The target is a YcfA-like protein: MSKILPLPAKKVVKALENIGFEQIRQKGSHLFLRHPDGRTTIVPMHPTEKIGSGMINKIIKDAKITRNEWIELINRLILF

The starting binder is a nanobody: QVQLVESGGALVQPGGSLRLSCAASGFTVRISGMRWYRQAPGKEREWVAGILPLEGITSYEDSVEGRFTISRDDARNTVYLQMNSLKPEDTAVYYCTWTFGGDDDDGEDQYWGQGTQVTVSS

Here is the predicted structure of the unmutated complex.
């Protein structure tokens, strides 16, 4: 029973970068990221707020990865 | 926990073909940057090929491009290196690696297998 927890925007971006997403541009608080294979997603960049589980689920769908793959990516960050 | 096991190395004649396998456990290859390196006797390890996470865009060292193909079977959590038109200078121990933490400025943790010996000789 894996639960998607709210996370700081910087951790969400780092997880996406670790699977090859690149930061493209920021418009207002929205950071656009693109994978070299054409996948895109948007991360709201609010330094004092965590990104909620609903938005993280959308990011997971944009990246076309599984919930378990996302949890693995986040766990990699915690180890360092 | 993290383990990489290379296999498939053999003695082959010049012009021959060989397929190396890298079985991974403890992490998911589909979301990992995977690479092959090789080390000939008395030389430094050199990068051979890489495959990016997700769609798996590949890249190759110049001397092997067109002859070697890196690929991945996500269902088996396994990475491959198909080597065609082998030459004596391809003789080396081949290593599969996982680059932990992506390719940022300081994402330098790598896991290595034991390697598999490829010998190209008449």

All structures and outcomes described here are computed predictions, and none has been checked by experiment.

The first variant changes the binder's P to G at position 53 and D to Y at position 109 (numbering is sequential along each chain), and the predicted effect is negative. In CDR2, P53 rests against target I19 and makes a backbone hydrogen bond to H35, whereas glycine only grazes the target. In CDR3, Y109 gains contact with target F80. Other contacts shift too, with binder I31 losing its hydrogen bond to target R76. Losing the rigid proline may loosen CDR2, but the two mutations cannot be judged separately. The starting design remains the reference, the best design so far, on which each new variant is built.

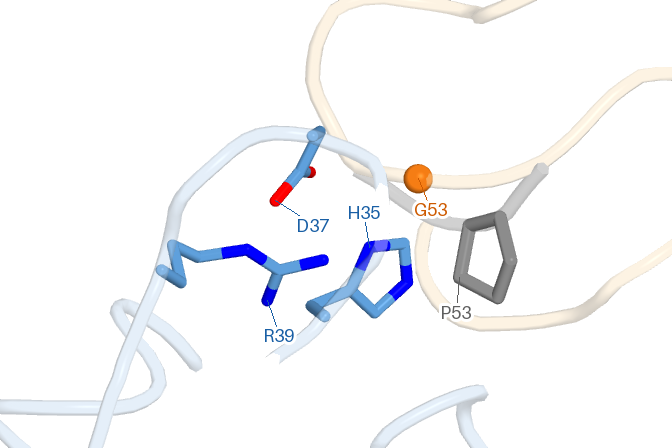
P to G at position 53 near target H35, D37 and R39, with the old side chain in gray, the new residue in orange and target residues in blue. In every panel, a dashed line is a polar contact in that particular model; only those that persist from model to model count as bonds in the text.

Changing L to Y at position 54, in CDR2, is predicted to be severely damaging. The leucine lies against target I19, H35 and R39, and with tyrosine the binder cannot be placed reliably. The larger, stiffer ring may not fit among these residues.

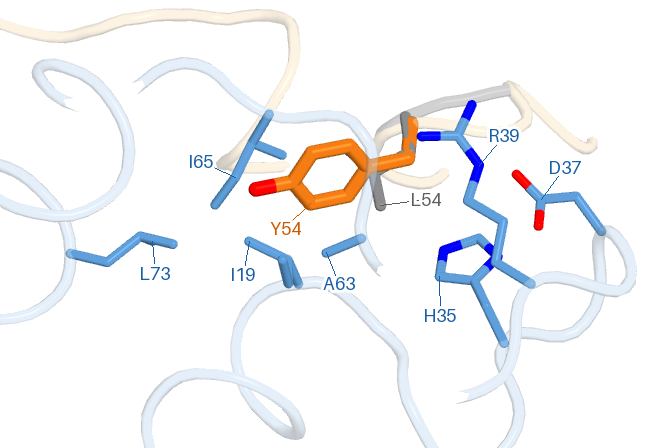
L to Y at position 54, overlaid on the reference pose near target I19, H35 and R39.

The mutation I to V at position 31, in CDR1, is strongly disfavored by the calculation. Isoleucine nestles among the target's helical residues I19, E69, E72, L73 and R76, and its backbone hydrogen-bonds to R76. Valine is only one carbon smaller, yet gives no dependable pose, suggesting that this partly hydrophobic site needs to be well filled.

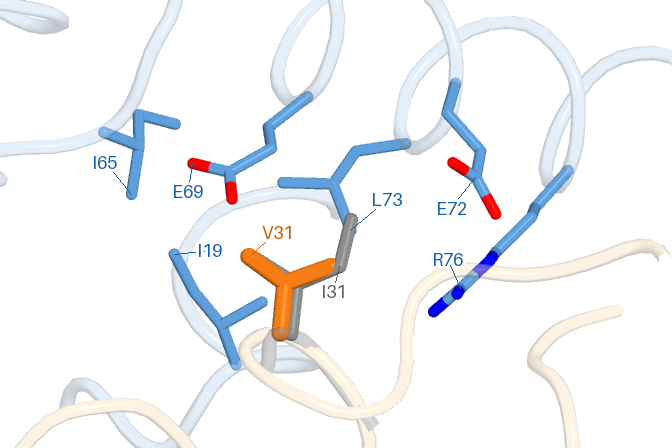
I to V at position 31, overlaid on the reference pose among target I19, E69, E72, L73 and R76.

Replacing G with H at position 102 is predicted to be neutral. This CDR3 glycine has no stable partner, while histidine meets target F80 and makes a backbone hydrogen bond to K14. Added contacts do not necessarily improve a design, and the glycine stays.

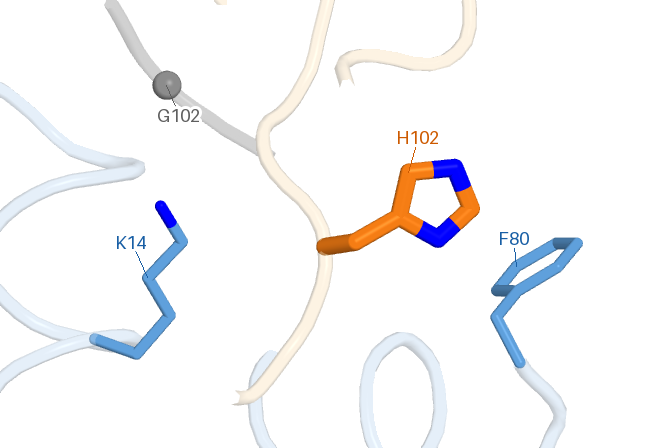
G to H at position 102, with target K14 and F80.

For I to N at position 31, the predicted effect is strongly negative. No trustworthy pose remains. Asparagine is fairly close to isoleucine in size, but its polar amide is probably a poor partner for the hydrocarbon side chains of target I19 and L73.

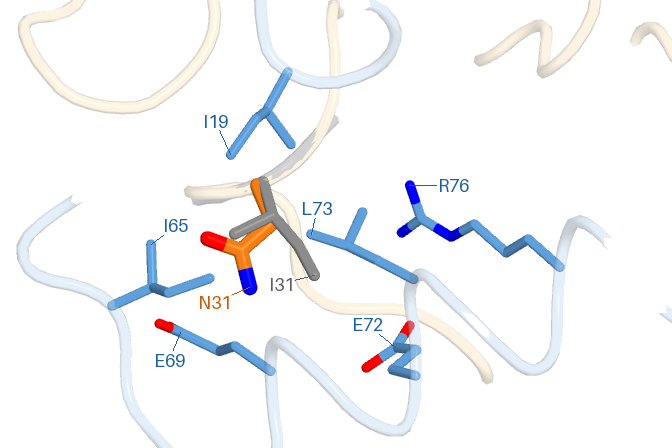
I to N at position 31, overlaid on the reference pose near target I19, L73 and R76.

Changing D to E at position 104 is predicted to be tolerated, without benefit. The mutation keeps the negative charge and lengthens the side chain, but neither version of this CDR3 residue holds a lasting contact with the target.

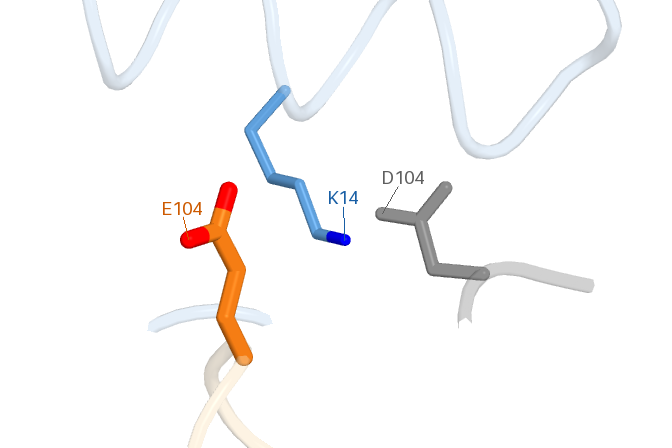
D to E at position 104, with target K14.

The mutation D to Q at position 104 is also predicted to be neutral. Glutamine removes the charge and likewise finds no steady partner, so the position appears to contribute little to the interface. The reference keeps D104.

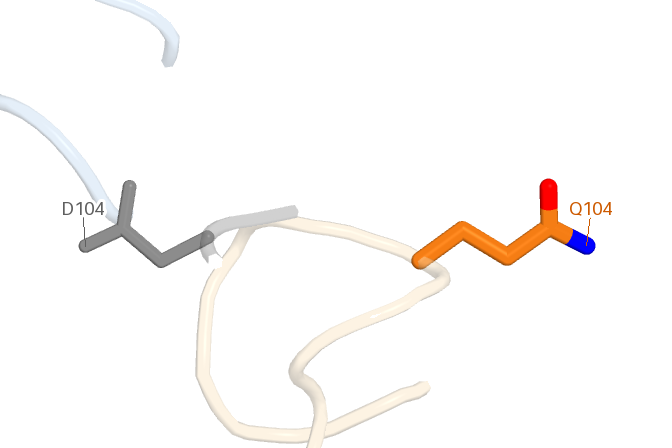
D to Q at position 104, with no target residue close enough to draw.

The next variant combines R to Y at position 30 with I to M at position 57, and is predicted to be highly deleterious. Binder R30 forms a salt bridge with target E69 and a hydrogen bond to the backbone of K64, while binder I57 leans on target P36. The variant cannot be positioned with confidence. Tyrosine's inability to form the salt bridge is a plausible cause, though the methionine may also contribute.

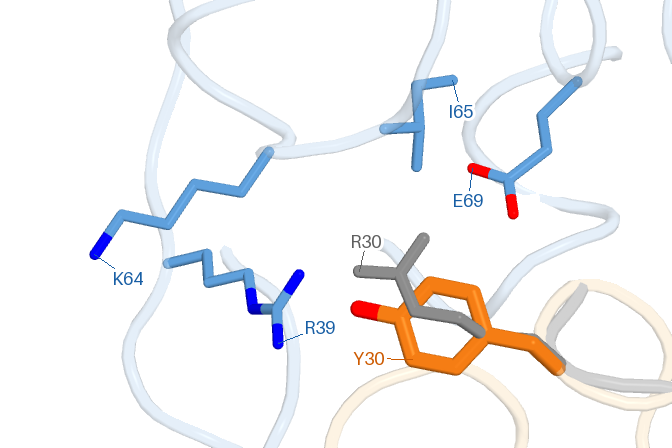
R to Y at position 30, overlaid on the reference pose near target R39, K64 and E69.

Mutating G to K at position 33, in CDR1, is predicted to be beneficial. Where glycine has no stable contact, lysine reaches along target N18 and donates a hydrogen bond to the backbone of E17. Elsewhere, binder T28 gains a backbone hydrogen bond to target R76 and binder W98 meets target F80, while binder L54 slips away from target I19 and H35. The long side chain seems to extend the interface to a surface that glycine cannot reach. This variant becomes the reference.

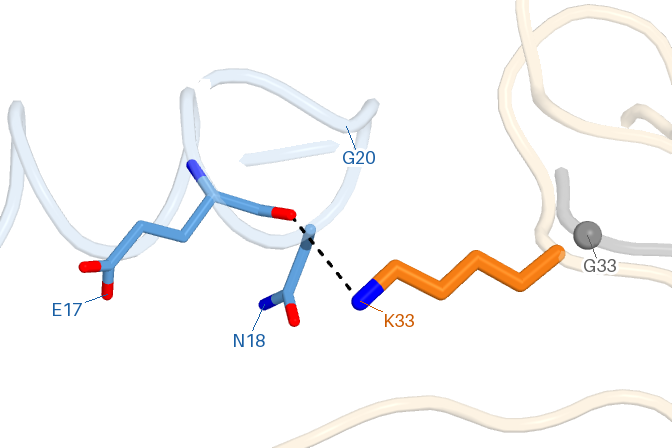
G to K at position 33, with target E17, N18 and G20.

The calculation strongly disfavors L to F at position 54. Although the leucine now lies only against target R39, phenylalanine leaves the binder without a reliable pose. Tyrosine behaves the same way, which points to the aromatic ring, rather than the hydroxyl, as the likely difficulty.

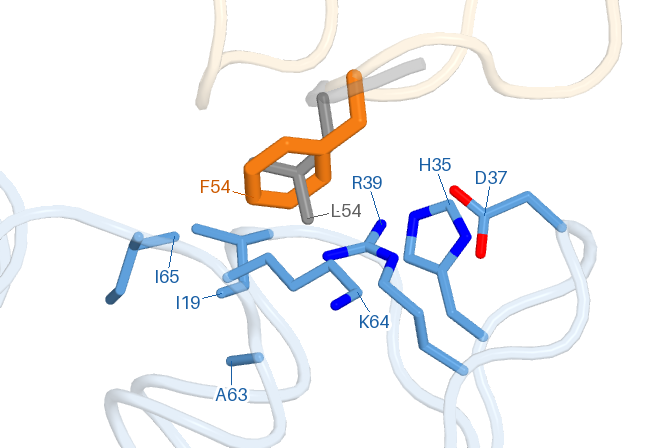
L to F at position 54, near target I19, H35, R39 and I65.

With L to S at position 54, the predicted effect is again strongly negative, and the binder's placement is uncertain. Small, polar serine offers little of the surface that leucine presents to target R39. Excess bulk cannot explain this result, so the site appears to need a nonpolar side chain of about leucine's size and shape.

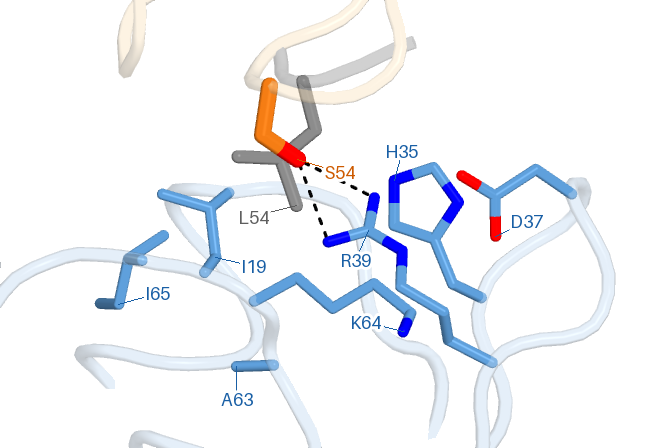
L to S at position 54, near target I19, H35, R39 and I65.

Changing F to V at position 100 is predicted to be tolerated, with no net change. The CDR3 phenylalanine touches target N18, R76, L77 and F80. Valine retains only F80, and binder K33 loses its hydrogen bond to target E17. The contacts do not explain why these losses cost so little. F100 stays in the reference.

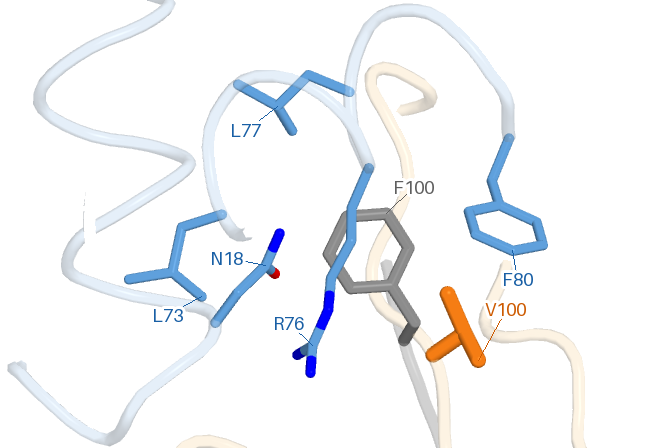
F to V at position 100, with target N18, R76, L77 and F80.

The calculation is indifferent to G to I at position 101. The backbone hydrogen bond to target N18 persists, isoleucine adds contact with target K14, and binder D103 gains a backbone hydrogen bond to that same lysine. These additions bring no clear advantage, and the mutation is not carried forward.

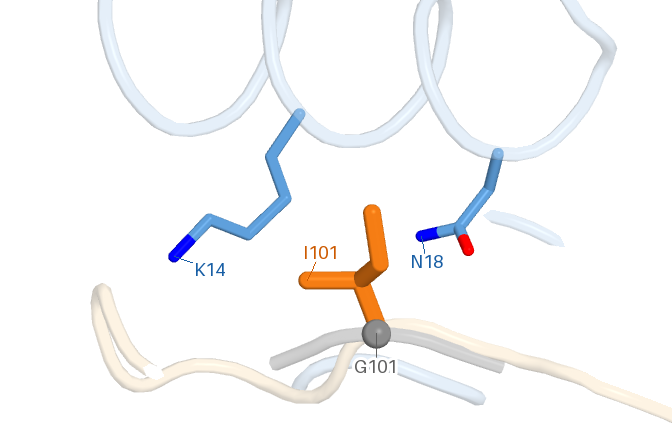
G to I at position 101, with target K14 and N18.

Pairing I to L at position 31 with D to E at position 105 is disfavored by the calculation. Leucine keeps contact with target I19, E69 and L73 and the backbone hydrogen bond to R76, but no longer fits against E72 or R76. Binder E105 makes a backbone hydrogen bond to target K14, which the aspartate only brushes. A poorer fit at position 31 would agree with the valine and asparagine results, although this pair does not isolate it.

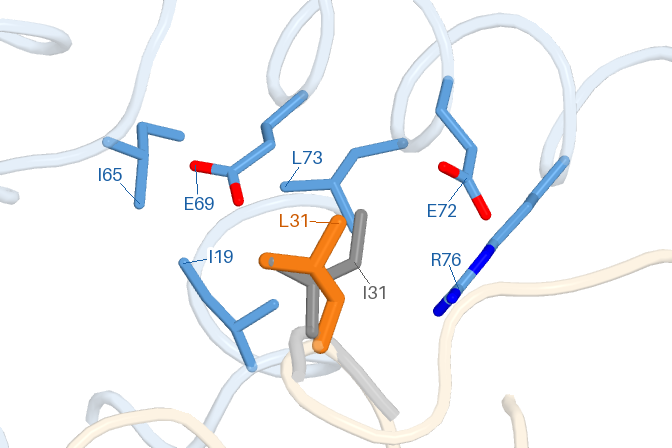
I to L at position 31, among target I19, E69, E72, L73 and R76.

The mutation I to W at position 57, in CDR2, is predicted to be very damaging. Isoleucine sits against target P36 and D37, whereas tryptophan keeps only P36. In CDR1, K33 loses its contacts with target E17 and N18, and binder T28 loses its hydrogen bond to target R76. The bulky ring may shift the whole binder, disturbing a loop other than its own.

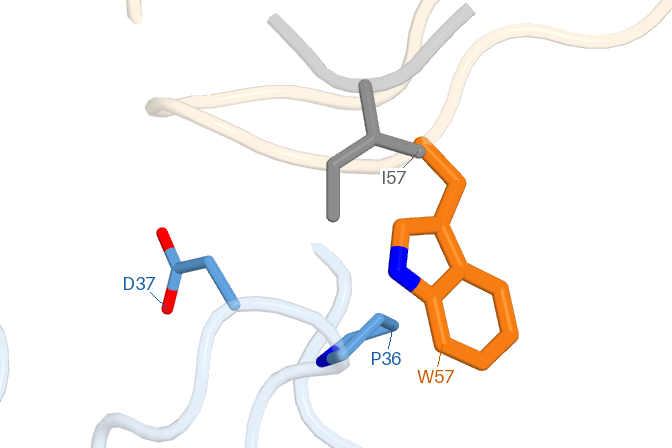
I to W at position 57, with target P36 and D37.

A variant with G to T at position 101 and D to Y at position 109 is predicted to be advantageous. Threonine preserves the backbone hydrogen bond to target N18 and adds contact with K14. Tyrosine replaces an unengaged aspartate and lies against target F80, a suitable partner for an aromatic ring. Neither mutation can take sole credit: isoleucine at 101 makes similar contacts to no advantage, and Y109 also appears in the disfavored first variant. Both enter the new reference.

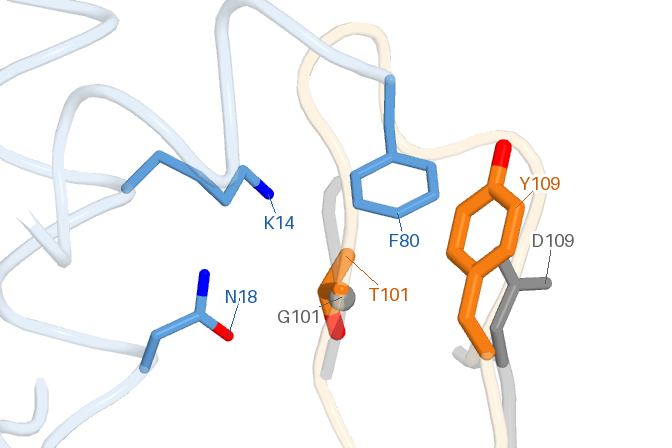
G to T at position 101 and D to Y at position 109, with target K14, N18 and F80.

For R to Q at position 30 together with D to N at position 103, the predicted effect is strongly negative. Glutamine hardly reaches target E69, giving up arginine's salt bridge and its hydrogen bond to the K64 backbone. Binder N103 trades a salt bridge with target K11 for a hydrogen bond, stays against L77 and adds a backbone hydrogen bond with F80. Each mutation removes a charge pair, so either or both could be responsible.

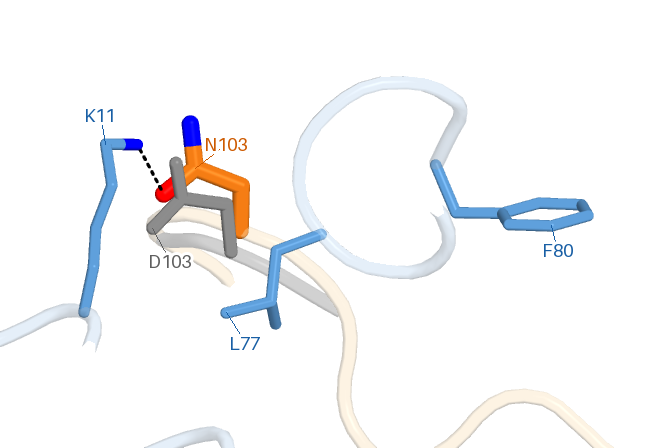
D to N at position 103, with target K11, L77 and F80.

Changing E to G at position 55, in CDR2, is favored by the calculation. Glutamate forms a salt bridge with target R39, but also presses its negative charge close to target D37. Glycine gives up both interactions and makes a backbone hydrogen bond to D37, while binder L54 gains contact with target I65. Relief of repulsion, perhaps helped by a more flexible backbone, seems to outweigh the lost salt bridge. The mutation is kept.

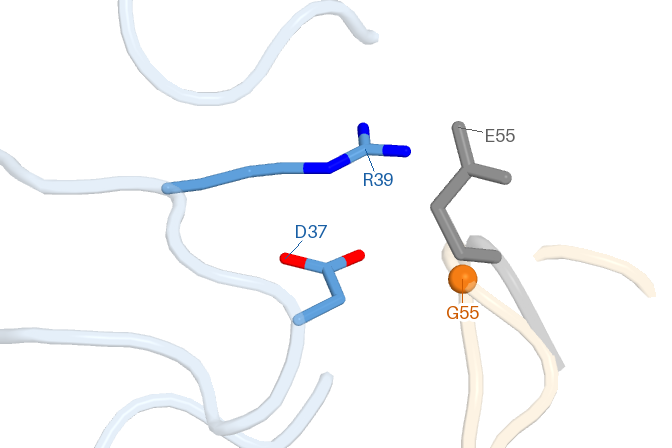
E to G at position 55, with target D37 and R39.

The best design overall carries K33, G55, T101 and Y109. It is strongly favored over the start, and its interface is predicted with confidence.

Its sequence is: QVQLVESGGALVQPGGSLRLSCAASGFTVRISKMRWYRQAPGKEREWVAGILPLGGITSYEDSVEGRFTISRDDARNTVYLQMNSLKPEDTAVYYCTWTFTGDDDDGEYQYWGQGTQVTVSS

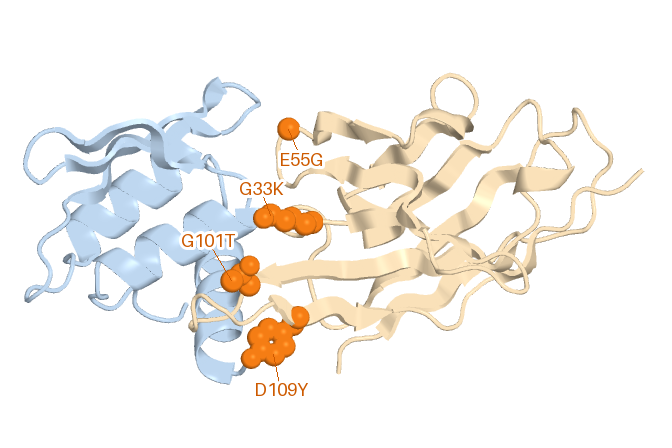
The final complex, with the target in pale blue, the binder in pale orange and side chains that differ from the start as orange spheres.

Against this target, the predictions favor a binder built around closely fitting aliphatic side chains: isoleucine at 31 against target I19, L73 and R76, and leucine at 54 against target I19, H35, R39 and I65. Beside target P36 and D37, they prefer isoleucine to tryptophan at 57 and glycine to glutamate at 55. A long hydrogen-bond donor, lysine, is favored at 33, where it reaches target E17 and N18.

Paired mutations give less direct support for keeping binder P53 and the salt bridges from R30 to target E69 and from D103 to target K11, and for combining T101 and Y109 against target K14 and F80. Binder positions 100, 102 and 104 tolerate the substitutions tried. The changes to avoid, according to the predictions, are a smaller or polar residue at 31, an aromatic or small polar one at 54, a large ring at 57, and an acidic side chain next to target D37.